User: The target is a glycosyl transferase from Bacillota, possibly just one domain of it, and the design is a 79-residue minibinder.

Target: MKHRIIAEKMITNTVPNDYKFFMFNGKMDSVMVCTNRASGHPTFRFYDKEWNRLLYQKPELEPESNVERPENYEKMIRIAEQLSENLVHMRVDLYNIDGQIYFGELTFFDQGGFDTDITLETDLKWGELMDLEKIK

Starting binder: MRRRRRRRRRRARRRRRRRRLIFFENYLDDLPDVREDLERRVKNSPNPRARKLAKLNLKQIDKNRDKFVEEFEEEEEEQ

Modelled complex:
Amino acid sequence: MKHRIIAEKMITNTVPNDYKFFMFNGKMDSVMVCTNRASGHPTFRFYDKEWNRLLYQKPELEPESNVERPENYEKMIRIAEQLSENLVHMRVDLYNIDGQIYFGELTFFDQGGFDTDITLETDLKWGELMDLEKIK
Amino acid sequence: MRRRRRRRRRRARRRRRRRRLIFFENYLDDLPDVREDLERRVKNSPNPRARKLAKLNLKQIDKNRDKFVEEFEEEEEEQ
């Protein structure tokens, strides 16, 4: 039954956009929006809480176009905060289909094991957010 | 007209409840894999900081599950 509604969508329709929330101690840093996964050439964009574009990828990987802010975005954020509460770090993956929010997965992202090439500045920022001396 | 509006509201509530159940079930179904991954990191990560991070997260993930379950059950009782 896990992911059944998403699996049915994949069989009959295009793959929905994947929203990967990068959460640190229950607070959102950014969301990575994954589009065009069905093509085998996924495209990634990062946005903040207010849906402002974040240039977290190496410049040659940044798409020129933006993705429309999903309906119920604020609710997606609240869900990600709830699921990641008090965790040192957590990536919360959600789907959004016409404003309906579906659970994707929870992942503890590895150092350097990302779906795209992030900038050194972003990598260092995330490392600082995971600093155990600050978290305890 | 009034009865038609009540039927539409009841159908909408049932659809929302069903979707919430599916979300909840998918979350619970994912947690064994998340826990196994964290346990593996506690044991096998060569980096002491990574092992400590995994330990902290392992302690907390069950608390988050319990809190989410409690909140879900309260919402079901109120409906």

Where does the binder sit?

Expert: Its two helices lie across a target surface formed by the helix bearing Leu83, the loop from Glu85 to Val88, and the stretch from Gln100 to Phe108. All structures and binding effects here are computed predictions, not measurements. Each round compares binder replacements with the reference, the best design so far.

User: What do F23I and K67Y do to predicted affinity?

Expert: They lower it sharply. In the binder's first helix, Phe23 nestles among target Ile79, Leu83, Leu94, Ile101, Tyr102 and Phe103. The smaller isoleucine reaches only Ile79. In the second helix, Tyr67 forfeits lysine's salt bridge to target Glu85. Either loss could matter.

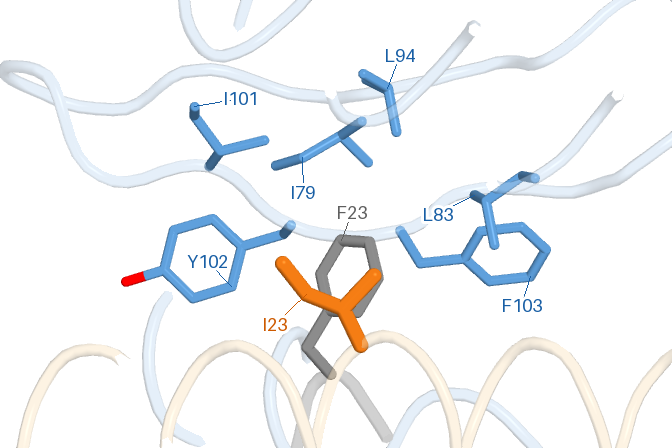
F23I is shown with target Ile79, Leu83 and Phe103, with the old side chain gray, the new orange and target residues blue. These views use one predicted model apiece and draw its polar contacts as dashes; a bond that most other predictions lack is treated as absent in the text.

User: True or false: relative to the reference, R41V, K52A and N64L would favor binding.

Expert: False; predicted binding is far worse. Binder Arg41 and Asn64 hydrogen-bond to the target backbone, which valine and leucine side chains cannot do, while Lys52 has no lasting contact. The variant's placement is too uncertain to read new contacts.

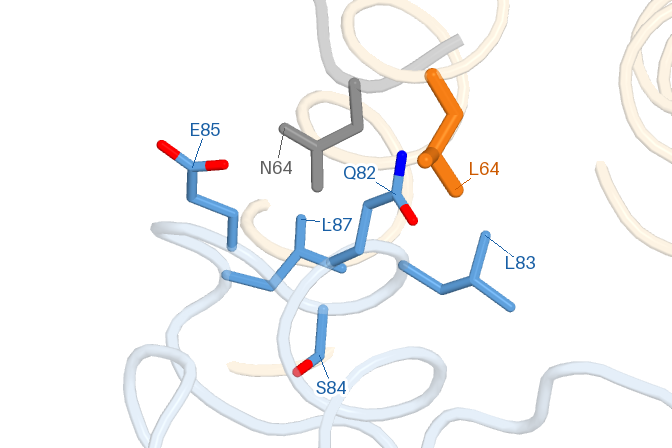
N64L is shown near target Leu83, Glu85 and Leu87, with the variant overlaid on the earlier pose.

User: Claim: the F23L and L53V variant binds about as well as the reference. True or false?

Expert: False; it is predicted to bind worse. Binder Leu23 retains only target Ile79 and Phe103, suggesting that greasiness cannot substitute for the ring's shape. Binder Val53 keeps leucine's contacts with target Val88 and Leu132 and adds Phe108.

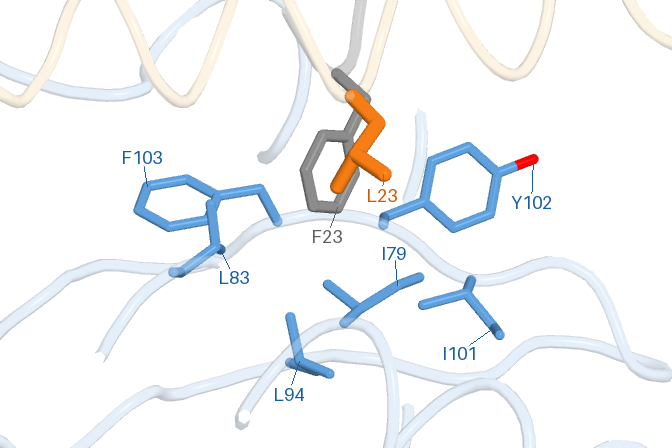
F23L is shown with target Ile79, Leu94 and Phe103.

User: How do F23Y and L56N affect modelled affinity?

Expert: They reduce it. Binder Tyr23 touches only target Tyr102, perhaps because its hydroxyl is unwelcome in the nonpolar pocket. Binder Asn56 loses just a glancing contact with target Lys136.

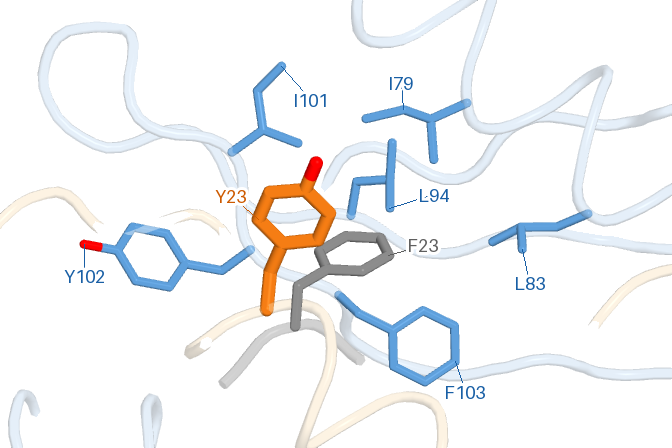
F23Y is shown with target Ile101, Tyr102 and Phe103.

User: True or false: Q60T, N64L and F68A would favor binding.

Expert: False; they strongly disfavor it in the prediction. Binder Thr60 only grazes target Asn86 and Leu87, Leu64 trades backbone hydrogen bonds for contact with Leu87, and Ala68 lacks the ring that covered target Gln82 and Leu83. Together they probably loosen the second helix's hold.

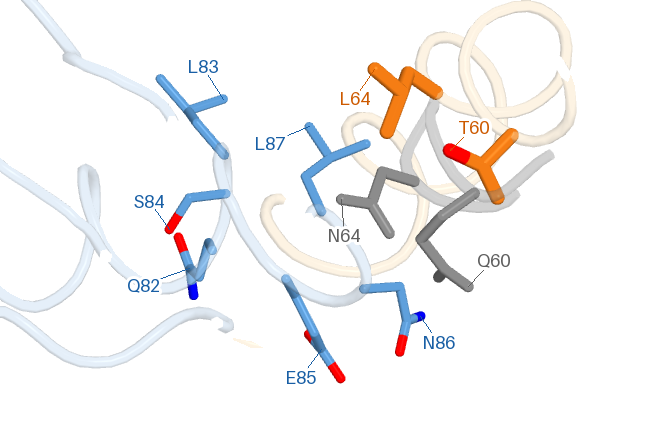
N64L and Q60T are shown with target Glu85, Asn86 and Leu87.

User: Claim: D30A, L53I and N57D leave binding about equal. True or false?

Expert: False; predicted binding improves, and this becomes the reference. Binder Ala30 still touches target Phe103 but gives up aspartate's polar bonds to Lys2 and Leu106. Removing an acid beside target Glu105 may compensate. Binder Ile53 keeps target Val88 and Leu132, and Asp57 keeps the hydrogen bond to Val88's backbone. No replacement can be credited alone.

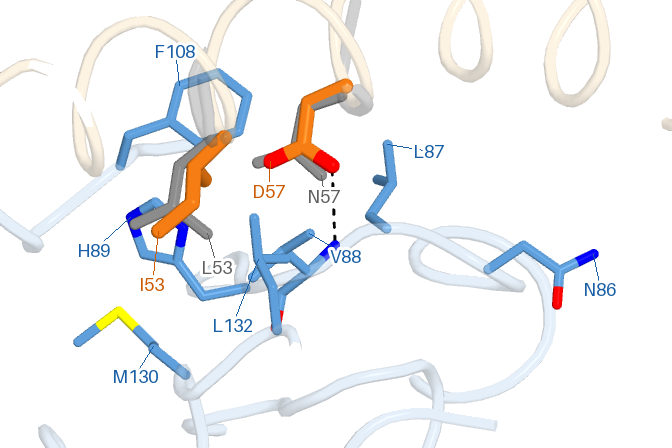
N57D and L53I are shown with target Leu87, Val88 and Leu132.

User: What do D33Y, I53E and N64R do to predicted affinity?

Expert: They lower it. Binder Glu53 loses target Leu132 and puts a charge against nonpolar Val88, a plausible cost. Binder Arg64 forms a salt bridge with target Glu85 and a hydrogen bond to Gln82's backbone, without rescuing the variant. Position 33 makes no lasting contact either way.

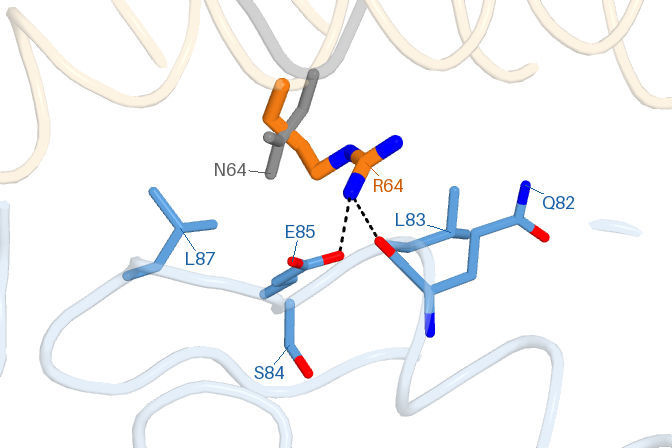
N64R is shown with target Gln82, Leu83 and Glu85.

User: True or false: D37E, D57N and N64L would favor binding.

Expert: False; predicted binding is essentially unaffected. Binder Asn57 holds target Val88's backbone as aspartate does, so the charge seems dispensable. Binder Leu64 swaps hydrogen bonds for packing along target Ser84, Glu85 and Leu87, while Glu37 loses a faint touch on Phe108.

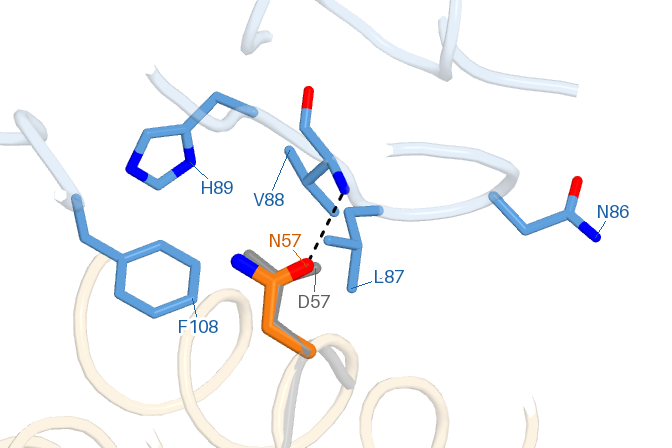
D57N is shown with target Leu87, Val88 and Phe108.

User: Claim: M1F and D33R leave binding about equal. True or false?

Expert: True, according to the prediction. Neither binder position engages the target steadily, before or after.

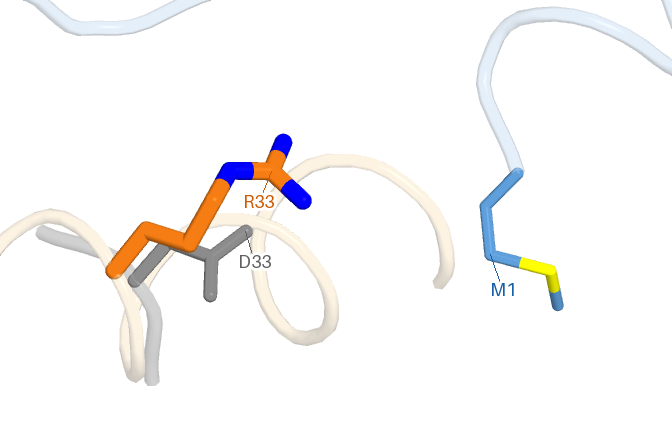
D33R is shown with target Met1.

User: What do D33R and N64L do to computed affinity?

Expert: Nothing meaningful. Binder Arg33 now pairs with target Glu105 and hydrogen-bonds to Leu106's backbone. Binder Leu64 again exchanges hydrogen bonds for packing, and Glu71 loses its bond to target Gln82. Gains and losses may cancel.

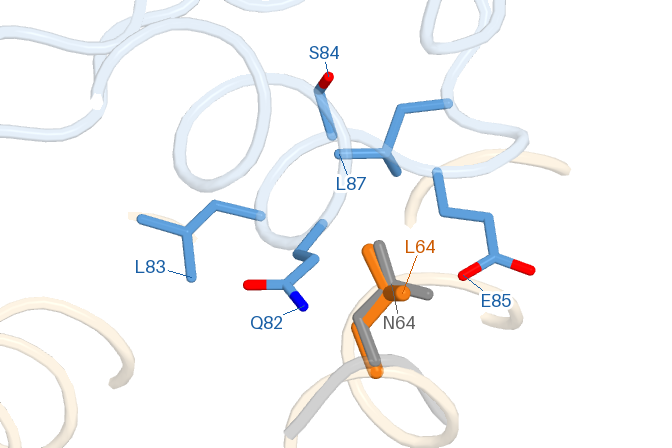
N64L is shown with target Ser84, Glu85 and Leu87.

User: True or false: N64L and F68Y would favor binding.

Expert: True in the prediction, and both enter the reference. Binder Leu64 rests on target Leu87, while Tyr68 keeps a ring and adds a hydrogen bond to target Gln82's backbone. Binder Tyr27 and Gln60 also gain bonds to the backbone of target Leu83 and Glu85, the former partners of Asn64, although Arg41 loses its backbone bond. Earlier Leu64 variants bring no gain, which points to tyrosine or the pairing.

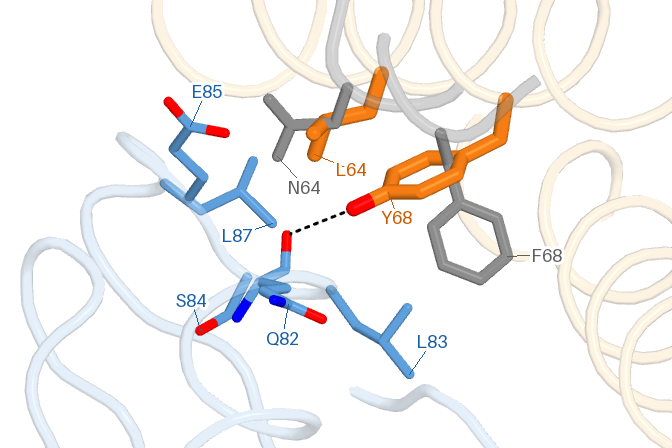
N64L and F68Y are shown with target Gln82, Leu83 and Leu87.

User: Claim: D33R and A50S leave binding about equal. True or false?

Expert: True; the predictions are similar. Binder Arg33 merely brushes target Glu105, and position 50 makes no lasting contact as alanine or serine.

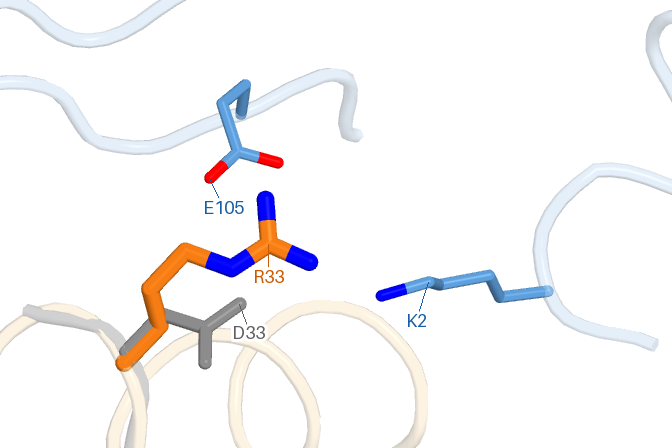
D33R is shown with target Lys2 and Glu105.

User: What do M1F and D33R do to predicted affinity against this newer reference?

Expert: It holds steady. Binder Phe1 finds no partner, and Arg33 lies near target Lys2, a like charge. With both charges nearby on the target, arginine may have no consistent advantage.

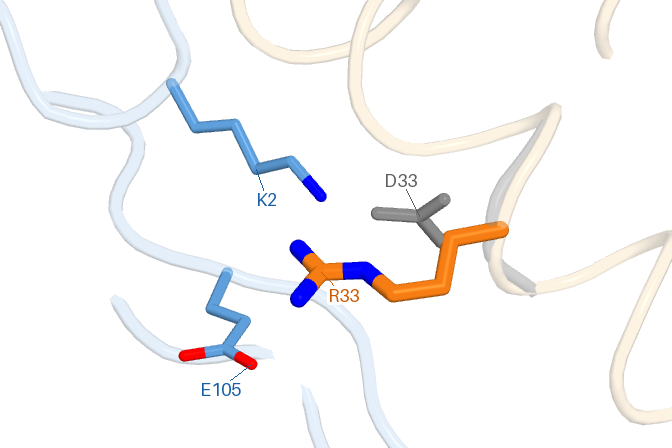
D33R is shown with target Lys2 and Glu105.

User: True or false: F23W and Q60K would favor binding.

Expert: False; predicted binding is much weaker. Binder Trp23 keeps phenylalanine's partners and adds a hydrogen bond to target Ile101's backbone. Binder Lys60 shifts its backbone bond from target Glu85 to Asn86, and Asn26 leaves target Phe103. The larger ring may crowd the pocket, but the contacts do not account for so large a drop.

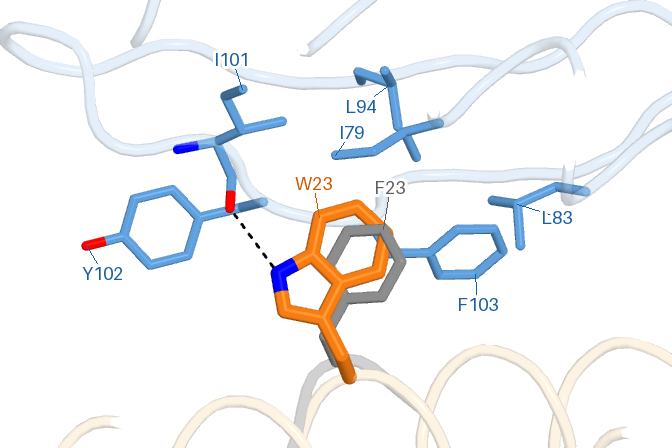
F23W is shown with target Ile79, Ile101 and Phe103.

User: Claim: R2M, R19L and E25A leave binding about equal. True or false?

Expert: True, as modelled. Binder Leu19 packs against target Gln100 instead of hydrogen-bonding, Ala25 drops a salt bridge to target Arg4, and position 2 stays uninvolved. These peripheral polar contacts appear expendable.

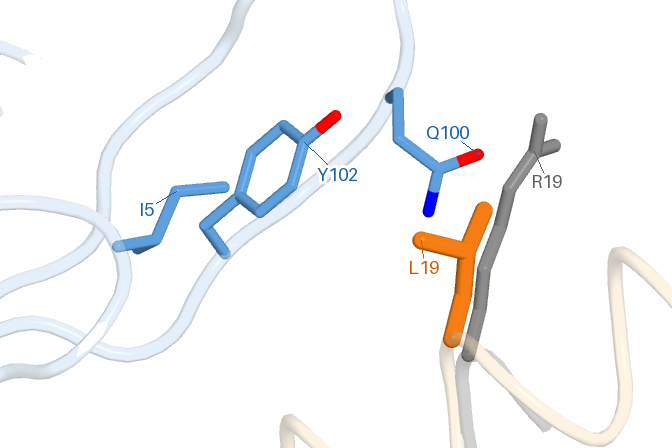
R19L is shown with target Gln100 and Tyr102.

User: What do F24L and D33R do to predicted affinity?

Expert: They raise it, and both join the reference. Binder Arg33 forms a salt bridge with target Glu105, where aspartate has no steady partner. Yet an earlier variant makes that bridge without gain. Binder position 24 has no lasting target contact with either residue, so leucine might act indirectly, but the contacts leave the cause unsettled.

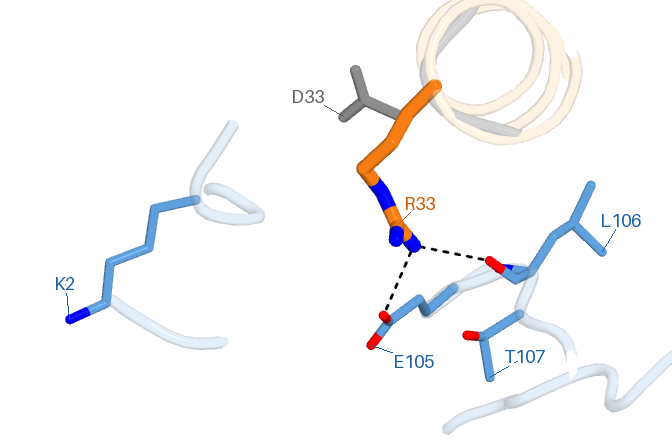
D33R is shown with target Lys2, Glu105 and Leu106.

User: True or false: N26L and Y27L would favor binding.

Expert: False; they are predicted to disfavor it. Binder Leu26 still touches target Phe103. Binder Leu27 keeps tyrosine's packing partners, target Leu83, Phe103 and Leu106, but cannot hydrogen-bond to Leu83's backbone. Binder Arg33's salt bridge also disappears, so lost polar contacts may be responsible.

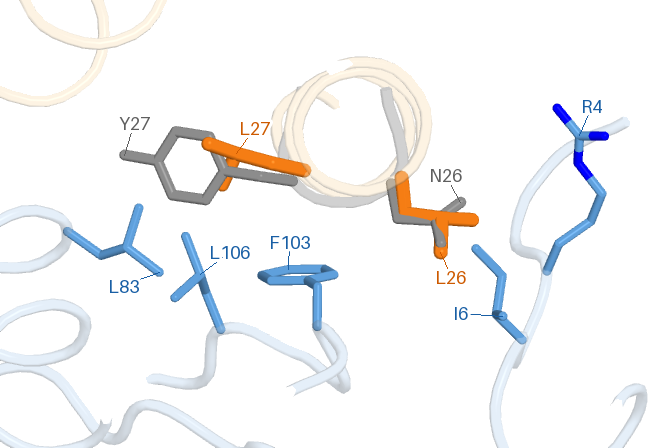
Y27L and N26L are shown with target Leu83, Phe103 and Leu106.

User: Claim: E25S and I61V leave binding about equal. True or false?

Expert: True; predicted binding hardly moves. Binder Ser25 loses a marginal contact with target Arg4, and the shorter Val61 only skims target Leu87. That slight trimming seems tolerated.

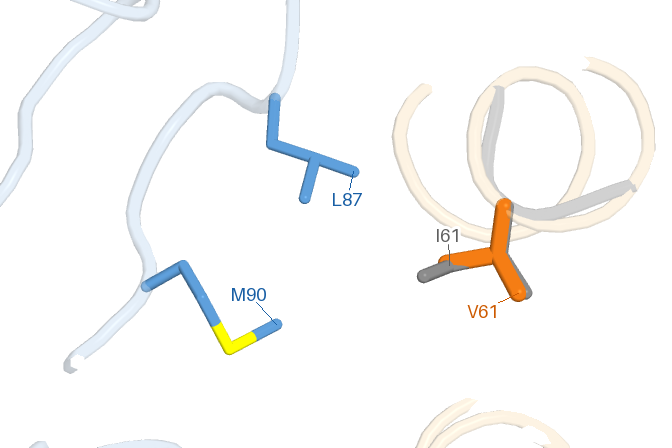
I61V is shown with target Leu87 and Met90.

User: What do R7G, R8L and R41I do to modelled affinity?

Expert: Nothing appreciable. Binder positions 7 and 8 stay off the target. Binder Ile41 gives up arginine's contact with target Gln111 and salt bridge to Asp110 but still packs on Phe108. New nonpolar contacts, such as binder Val34 with target Met90, may offset the loss.

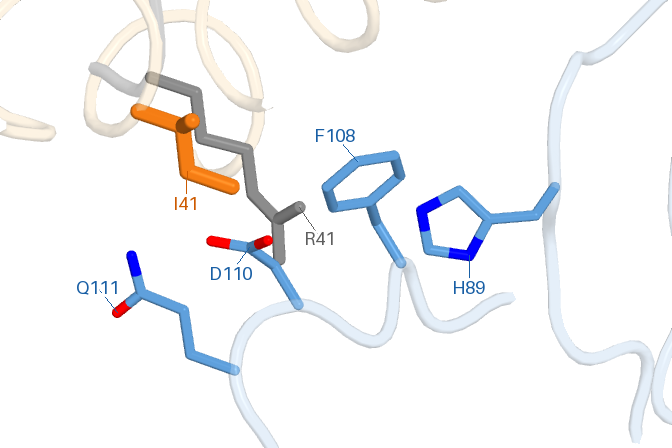
R41I is shown with target Phe108, Asp110 and Gln111.

User: Which design comes out best overall?

Expert: The one carrying F24L, D30A, D33R, L53I, N57D, N64L and F68Y. It is predicted to bind far better than the start, with a confidently modelled interface.

Final binder: MRRRRRRRRRRARRRRRRRRLIFLENYLDALPRVREDLERRVKNSPNPRARKIAKLDLKQIDKLRDKYVEEFEEEEEEQ

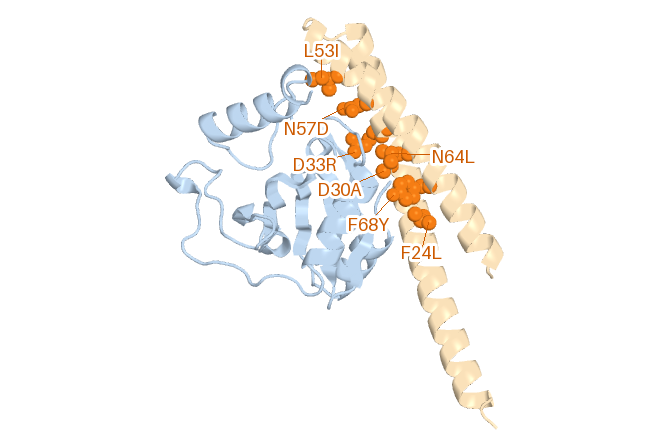
The final complex is shown with the target pale blue, the binder pale orange and side chains that differ from the start as orange spheres.

User: What does this target want from a binder?

Expert: On the binder's first helix, the predictions favor phenylalanine at 23, filling the pocket around target Ile79 and Phe103, and tyrosine at 27, combining packing with a bond to target Leu83's backbone. The best design also has a small residue at 30 and nonpolar Val34 and Leu38 against target Phe108. Arginine at 33 can reach target Glu105, but its benefit is inconsistent.

On the second helix, they favor a nonpolar residue at 53 against target Val88 and Leu132, and aspartate or asparagine at 57 for Val88's backbone. Glutamine at 60, leucine at 64 and tyrosine at 68 together suit the target stretch from Gln82 to Leu87.

The changes to avoid, each seen only alongside others, are replacing binder Phe23, removing the ring at 27 or 68, putting an acid at 53, and swapping Gln60 for threonine or lysine. Peripheral salt bridges appear to matter less than well-fitted nonpolar side chains and hydrogen bonds to the target's backbone.